# A minibinder against a Vibrio phage protein

The starting design was a 75-residue minibinder that rested an N-terminal loop and two helices against its target, a phage protein from Vibrio. All structures and changes in binding described here were predicted by a computer model, and none was measured.

Target sequence: MTIKAIQVQRDLEGYWTHPDFPDLGENATWDEFKAHFTAQGLSLDVVWFENDAPEALVDAFFEDGETNIASWEPSKPMDEAFLLSIHDTEEGPLCLWAVPMEQNSGSSGIQAASKAAETPD

Starting binder: QEIPFFFIIFFRKFPREFRPVIRELRRERYRAIKRLGGRRKGREYRARSREFREIFRERFAAKLRALRFRLRLRQ

This is the structural model for those sequences.
């Protein structure tokens, strides 16, 4: 079974999770999570809200406790990427992108496959 | 394994008792990064963000362990 791109519909505060987002249990590691997608020919790219969103919004979130991030438009790493989630974590919101691993289109190339496992630059 | 499952854990799945601690720690981390200046999309800022996430993760784990211990004693 292969997760597919679908139309994203963020909730009122700007969060969204793909309905086929895997539940690998609380003991799954990041490496196991990545492997789930590698088996489907997908790599992962993480875009952190703190690094990507407008400064005023990031300040409101972390300083003032604002939870509405609907105005954040997460940067897409390449044309073929599709969203898996926009969700809050213990370290703040992140956006998770699925990236087809055999890209020959010559798009941005900003992200290498190995970079999907780490925080954005 | 450098990071336990919480790296991909949705914030809403943390017990309600942990959420204020999480918010305070991530505010503290954010303020620490901000004091060093620089543009949020710059290479240096992003590197600092990664570094501070690792540093604060250790403090965070310690506080969560202490909180779980205290909650268990109330049971």
């Amino acid at each position: 079974m292969t997760i597919k791109a679908i139309q994203v519909q963020r909730d009122l505060e700007g969060y969204w999770t793909h309905p086929d987002f895997p539940d690998l249990g609380e003991n799954a590691t990041w490496d196991e999570f990545k492997a789930h997608f590698t088996a489907q020919g997908l790599s992962l790219d993480v875009v952190w809200f703190e690094n990507d969103a407008p400064e005023a919004l990031v300040d409101a979130f972390f300083e003032d406790g604002e939870t509405n991030i609907a105005s954040w438009e997460p940067s897409k790493p390449m044309d073929e990427a599709f969203l898996l989630s926009i969700h809050d974590t213990e370290e703040g919101p992140l956006c998770l992108w699925a990236v087809p691993m055999e890209q020959n289109s010559g798009s941005s190339g900003i992200q290498a496959a190995s970079k999907a496992a780490e925080t954005p630059d | 394994q450098e990071i336990p499952f919480f790296f991909i854990i949705f914030f809403r799945k943390f017990p309600r008792e942990f959420r204020p601690v999480i918010r305070e720690l991530r505010r503290e981390r954010y303020r620490a990064i901000k004091r060093l200046g620089g543009r949020r999309k710059g290479r240096e800022y992003r590197a600092r963000s990664r570094e501070f996430r690792e540093i604060f993760r250790e403090r965070f784990a310690a506080k969560l362990r202490a909180l779980r211990f205290r909650l268990r004693l109330r049971q």

The binder's phenylalanine-rich loop lay across the target's aromatic Phe21, Trp30, Phe33 and Trp48 and ran beside its His87–Glu91 segment. Helix 1 faced an acidic target surface around Phe62, while helix 2 approached target Asn51, Glu90 and Glu91.

Each candidate was made by mutating the template, meaning the best binder so far. Mutated residues always belong to the binder, and the residues they touch to the target.

## Helix 2 and the N-terminal loop

The first candidate was R27V/R53H/F60Q. Arg27 had grazed target Phe62 and Glu63, Arg53 had rested on Trp48 and Glu91, and Phe60 on Glu90. It ranked about level with the template, which stayed. His53 kept both partners and hydrogen-bonded to Glu91, while Gln60 made no lasting contact, suggesting that a ring at 60 was dispensable.

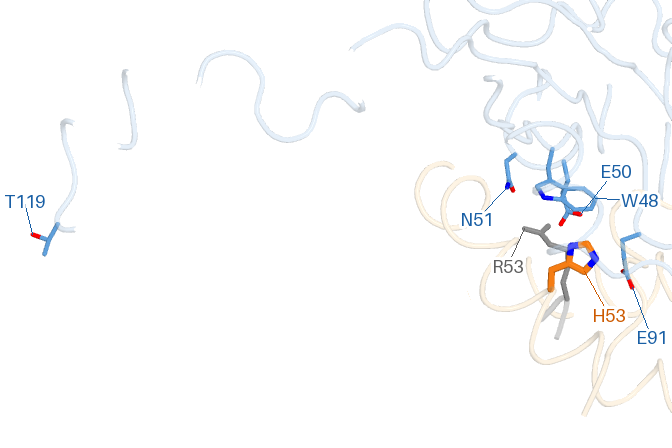
R53H is shown near target Trp48 and Glu91, with the old side chain gray, the new one orange and target residues blue. Throughout, dashed lines are the polar contacts of just the one model drawn; the text goes by what most predictions agree on, which may be fewer bonds.

In F5H/F7E/R29E, Phe5 had brushed target Glu26 and Ala28, Phe7 had lain against Trp30 and Trp48, and Arg29 had held Glu50 and the Glu91 backbone. The set was predicted to destabilize the complex severely. No reliable pose emerged, but carboxylates facing tryptophans and a glutamate were plausible liabilities.

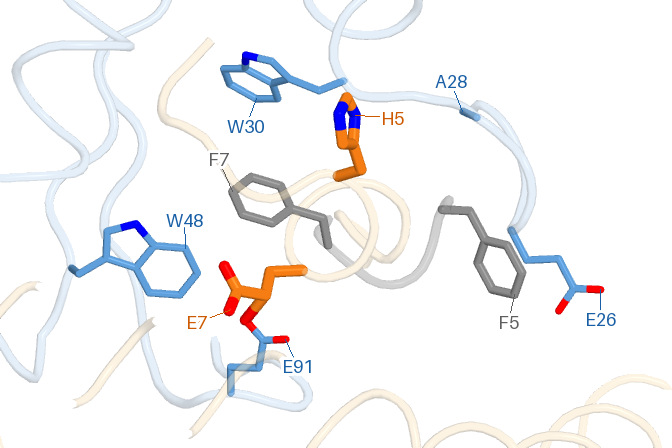
F7E and F5H appear with target Glu26, Ala28, Trp30 and Trp48.

## The loop and the charged face of helix 1

I8Y/F11H/K34N replaced Ile8, which touched target Trp30 and Phe33; Phe11, whose backbone paired with that of Asp88; and Lys34, salt-bridged to Asp59 and Glu63. It ranked worse. In a shifted pose, Tyr8 moved to Thr89 and Glu90, while His11 and Asn34 lost steady contact. Losing any of these anchors could have mattered.

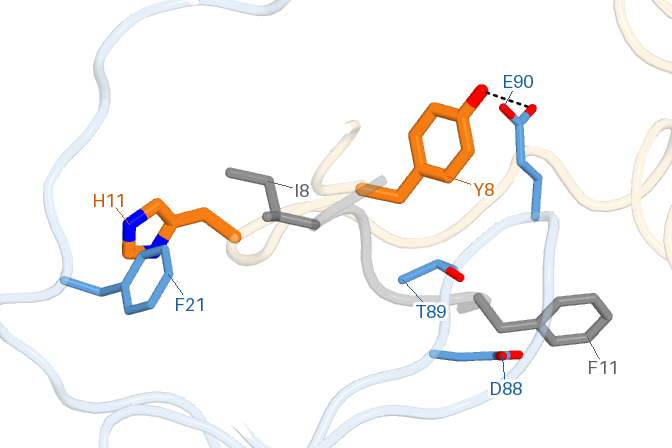
I8Y and F11H are shown by target Asp88, Thr89 and Glu90, with the old binder overlaid on the new pose.

F5S/K34Y changed the lightly engaged Phe5 and the same bridging lysine. The pair was computed to be unfavorable. The binder shifted, Ser5 had no lasting partner, and Tyr34 only skimmed target Glu55. A neutral ring cannot form salt bridges, which probably contributed.

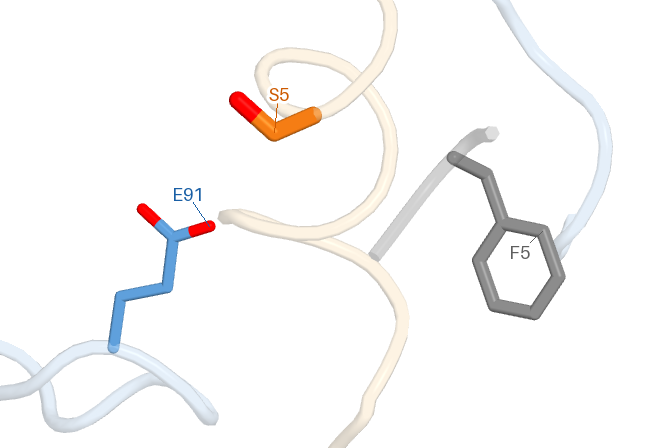
F5S appears with target Glu91, the old binder overlaid on the new pose.

I8T/R26Q/K34M altered the hydrophobic contact at 8 and the salt bridges at 34, along with Arg26, which lay on target Phe61 and Phe62 and bonded to Asp88 and the Thr89 backbone. This combination was expected to hurt. Gln26 retained hydrogen bonds to Asp88 and Thr89, but Thr8 left the aromatic patch, Met34 disengaged, and binder Phe11 lost its backbone pairing. Those losses seemed likelier causes than the glutamine.

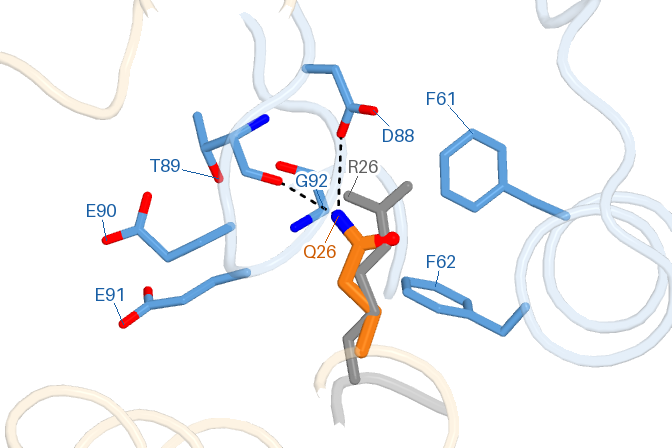
R26Q is drawn among target Phe61, Phe62, Asp88 and Thr89.

## The helices and their neighboring loops

Before R27I/R40N/R50L, Arg27 had been peripheral, Arg40 had formed salt bridges with target Glu55 and Asp59, and Arg50 with Asp121. The candidate ranked below the template. Ile27 remained marginal, and neither Asn40 nor Leu50 kept a steady partner, pointing to lost charge pairing.

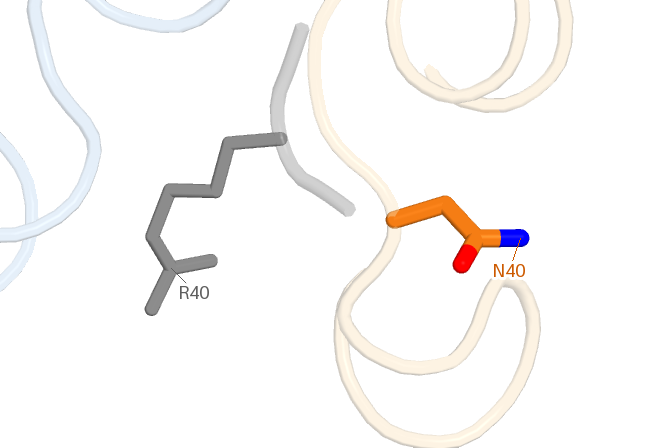
R40N is shown with the old binder overlaid on the new pose and no target residue close enough to draw.

F5M/F7Y/R29G revisited peripheral Phe5, Phe7 on the target tryptophans, and Arg29 at target Glu50. It was computed to be strongly unfavorable, and the binder could not be placed with confidence. Glycine removes a charge and tends to loosen helices, while tyrosine's hydroxyl may suit a hydrophobic site poorly. These effects could not be separated.

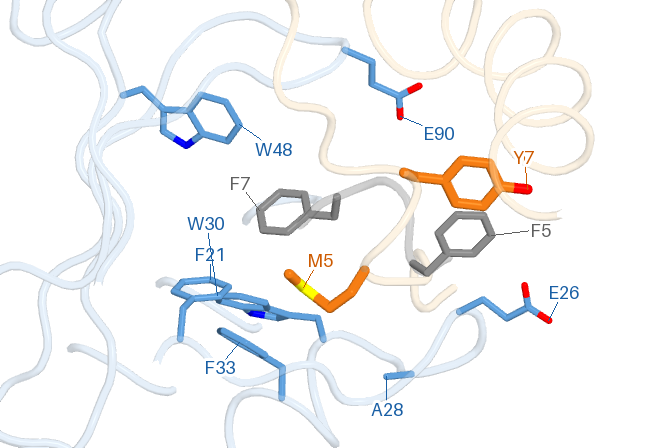
F5M and F7Y appear near target Phe21, Trp30, Phe33 and Trp48.

F14H/Y30W exchanged two rings: Phe14 beside target Glu90, and Tyr30, which spanned Glu50, Val58, Asp59, Phe62 and Glu63. The ranking hardly moved, so the template was retained. His14 hydrogen-bonded to Glu90, and Trp30 preserved much of the packing and the hydrogen bond to Asp59. Another large aromatic donor apparently could fill tyrosine's role.

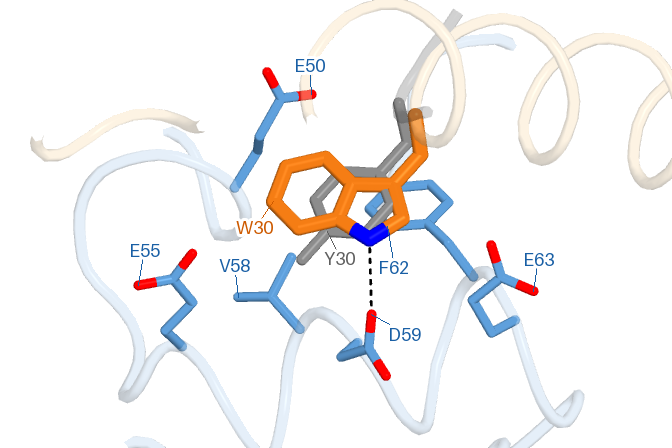
Y30W is drawn with target Glu50, Val58, Asp59 and Phe62.

I22R/R46F replaced Ile22, against target Glu90, and Arg46, against Asn51 and Asp121. The mutations were predicted to destabilize the complex. Arg22 touched Glu90 without forming a salt bridge, and Phe46 scarcely reached Asn51. The pose shifted and binder Phe10 lost target Thr17, Phe21 and His87, so part of the cost may have arisen away from the mutations.

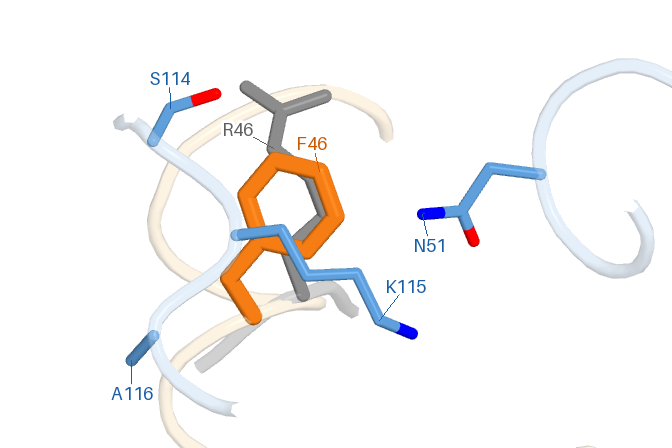
R46F appears near target Asn51 and Lys115, the old binder overlaid on the new pose.

## Along the target's His87–Glu91 segment

I8L/I9R/F11V changed Ile8 on target Trp30 and Phe33, Ile9 loosely beside His87–Thr89, and Phe11 on Asp88 and Thr89. It ranked better and became the template. Leu8 stayed on Phe33, Arg9 formed a salt bridge with Glu90, and Val11 preserved the backbone pairing, as suits a strand-favoring residue. Binder Arg12 also reached target Glu13 and Tyr15. The added charge pairs plausibly helped, though no mutation was tested alone.

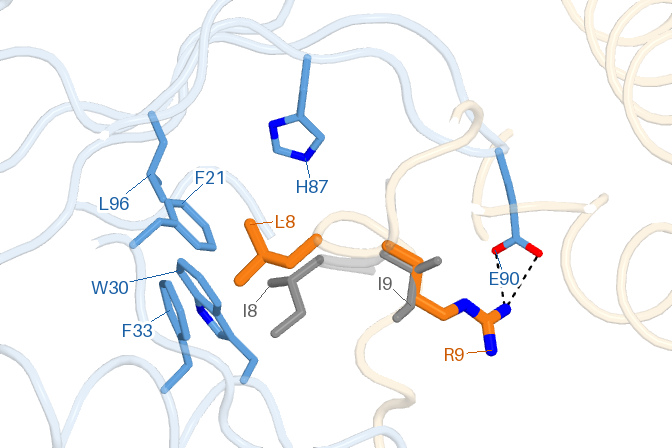
I8L and I9R are shown with target Trp30, Phe33, His87 and Glu90.

R9N/R26P/R40G replaced arginines paired with target acids: Arg9 with Glu90, Arg26 with Asp88, and Arg40 with Glu55 and Asp59. The candidate ranked far worse. Those salt bridges vanished, the pose moved, and binder Val11 lost its backbone pairing. Pro26 still touched Phe62 and Glu91, but it may have distorted helix 1, compounding the lost charges.

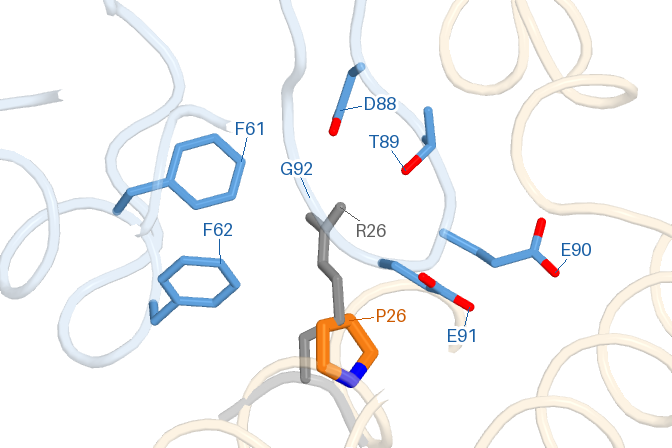
R26P appears among target Phe61, Phe62, Asp88 and Glu91.

All the residues replaced in F6W/I22S/F60H had leaned on target Glu90, and Phe6 also on Glu91. The changes were expected to hurt. Trp6 kept only Glu90, Ser22 hydrogen-bonded to its backbone, and His60 disengaged. Since losing contact at 60 had been tolerated earlier, reduced packing at 6 or 22 seemed the likelier cause.

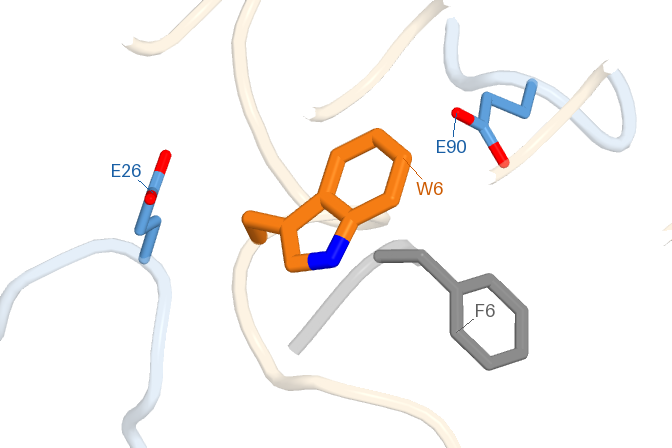
F6W is drawn with target Glu26 and Glu90, the old binder overlaid on the new pose.

## Around the target's Phe62 and tryptophans

In I3L/Y30Q/R50E, neither Ile3 nor Arg50 had a steady partner in the current template, whereas Tyr30 covered target Val58, Asp59, Phe62 and Glu63. The result was computed to be highly unfavorable. The binder shifted and Gln30 retained only Phe62. Losing the broad ring was the most visible explanation, although Glu50 on the binder also added negative charge against an acidic target.

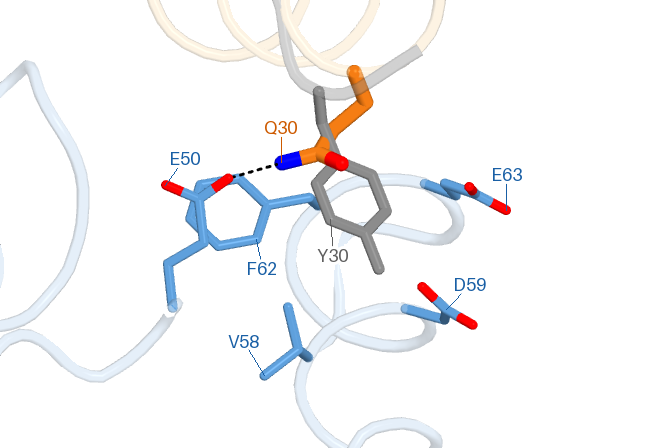
Y30Q is shown with target Val58, Asp59, Phe62 and Glu63.

R50L/R53Y changed the unengaged Arg50 together with Arg53, which touched target Trp48 and salt-bridged Glu91. The pair was predicted to be roughly neutral and was not carried forward. Leu50 grazed Glu91, and Tyr53 lay against Glu90 and Glu91, perhaps offsetting the salt bridges lost at 53 and at binder Arg9.

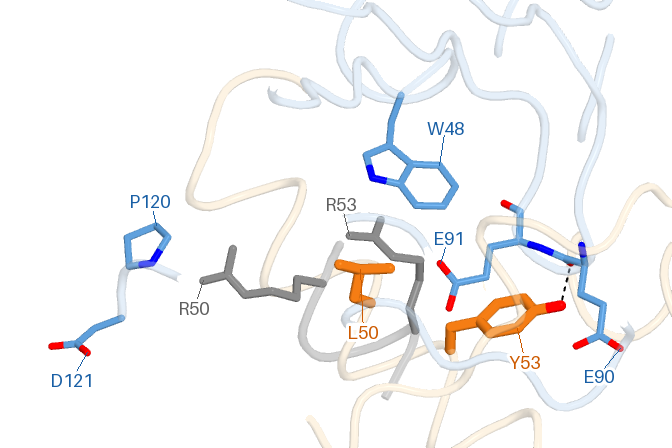
R53Y and R50L appear near target Trp48, Glu90, Glu91 and Asp121.

F5D/R26N replaced Phe5, by now resting on target Thr29 and Trp30, and Arg26, which bridged to Asp88 and touched Phe61, Phe62 and Thr89–Gly92. Predicted to stabilize the complex, this candidate became the template. In a shifted pose, Asn26 touched Phe62 and Glu91 and hydrogen-bonded to the Glu90 backbone, while Asp5 only brushed Ala28 and Thr29. Binder Ser49 gained a hydrogen bond to target Asn51, but binder Arg12 lost its salt bridges. The contacts did not clearly explain the gain.

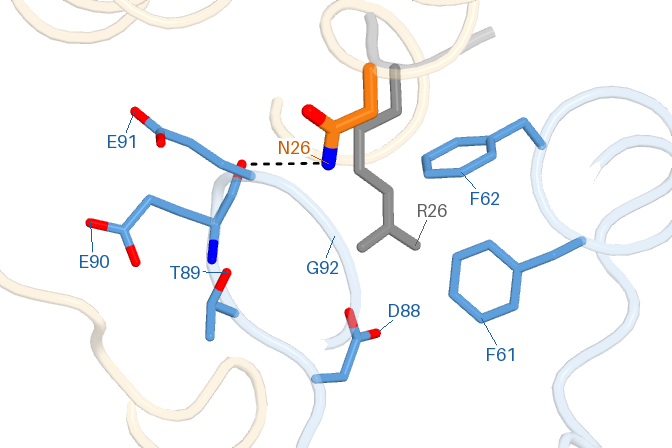
R26N is drawn with target Phe62, Asp88, Glu90 and Glu91.

F6L/F7I/F60R exchanged Phe6, now only skimming target Glu90 and Glu91, Phe7 on Trp30, and Phe60 on Glu90. The set was computed to be favorable and was kept. Leu6 settled against both glutamates, and Arg60 formed salt bridges with them. Ile7 contacted Trp30, Trp48 and Leu94, and its backbone hydrogen-bonded to His87. Closer aliphatic packing and complementary charge could both have contributed.

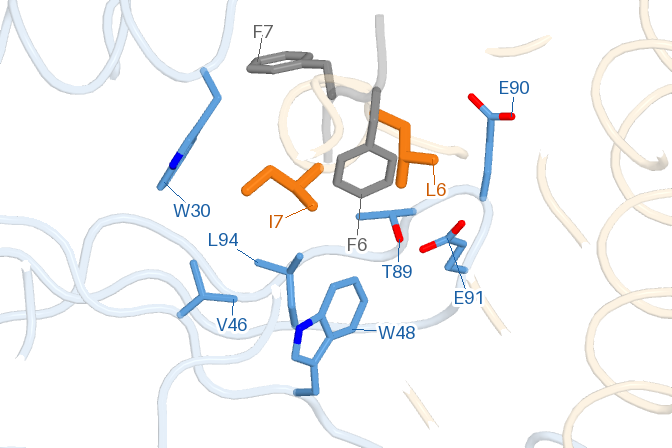
F7I and F6L appear by target Trp30, Trp48, Glu90 and Leu94, the old binder overlaid on the new pose.

## The whole interface

The best design combined I8L/I9R/F11V, F5D/R26N and F6L/F7I/F60R. It ranked far better than the start, and its interface was predicted with confidence.

Final binder: QEIPDLILRFVRKFPREFRPVIRELNRERYRAIKRLGGRRKGREYRARSREFREIFRERRAAKLRALRFRLRLRQ

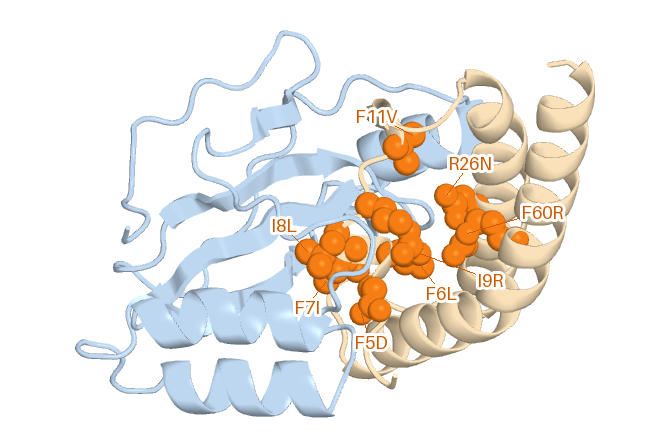
The final complex is shown with the target pale blue, the binder pale orange and side chains that differ from the start as orange spheres.

Because mutations came in groups, preferences at single positions remain inferences. In the loop, the predictions favored aliphatic residues at binder positions 7 and 8 against the target's aromatic patch, with Phe10 alongside and Val11 maintaining the backbone pairing with target Asp88. On helix 1, they favored a large, hydrogen-bonding aromatic at 30, while position 26 accommodated a small neutral amide.

Around that core, the predictions favored positive side chains facing the target's acids: binder Arg29 at Glu50, Lys34 and Arg40 along Glu55, Asp59 and Glu63, and Arg9 and Arg60 at the Glu90–Glu91 pair. They disfavored candidates that put polar groups at 7 or 8, removed the ring at 30, stripped the positive charge from 29, 34 or 40, replaced Ile22 with a polar residue, or introduced proline or glycine into helix 1.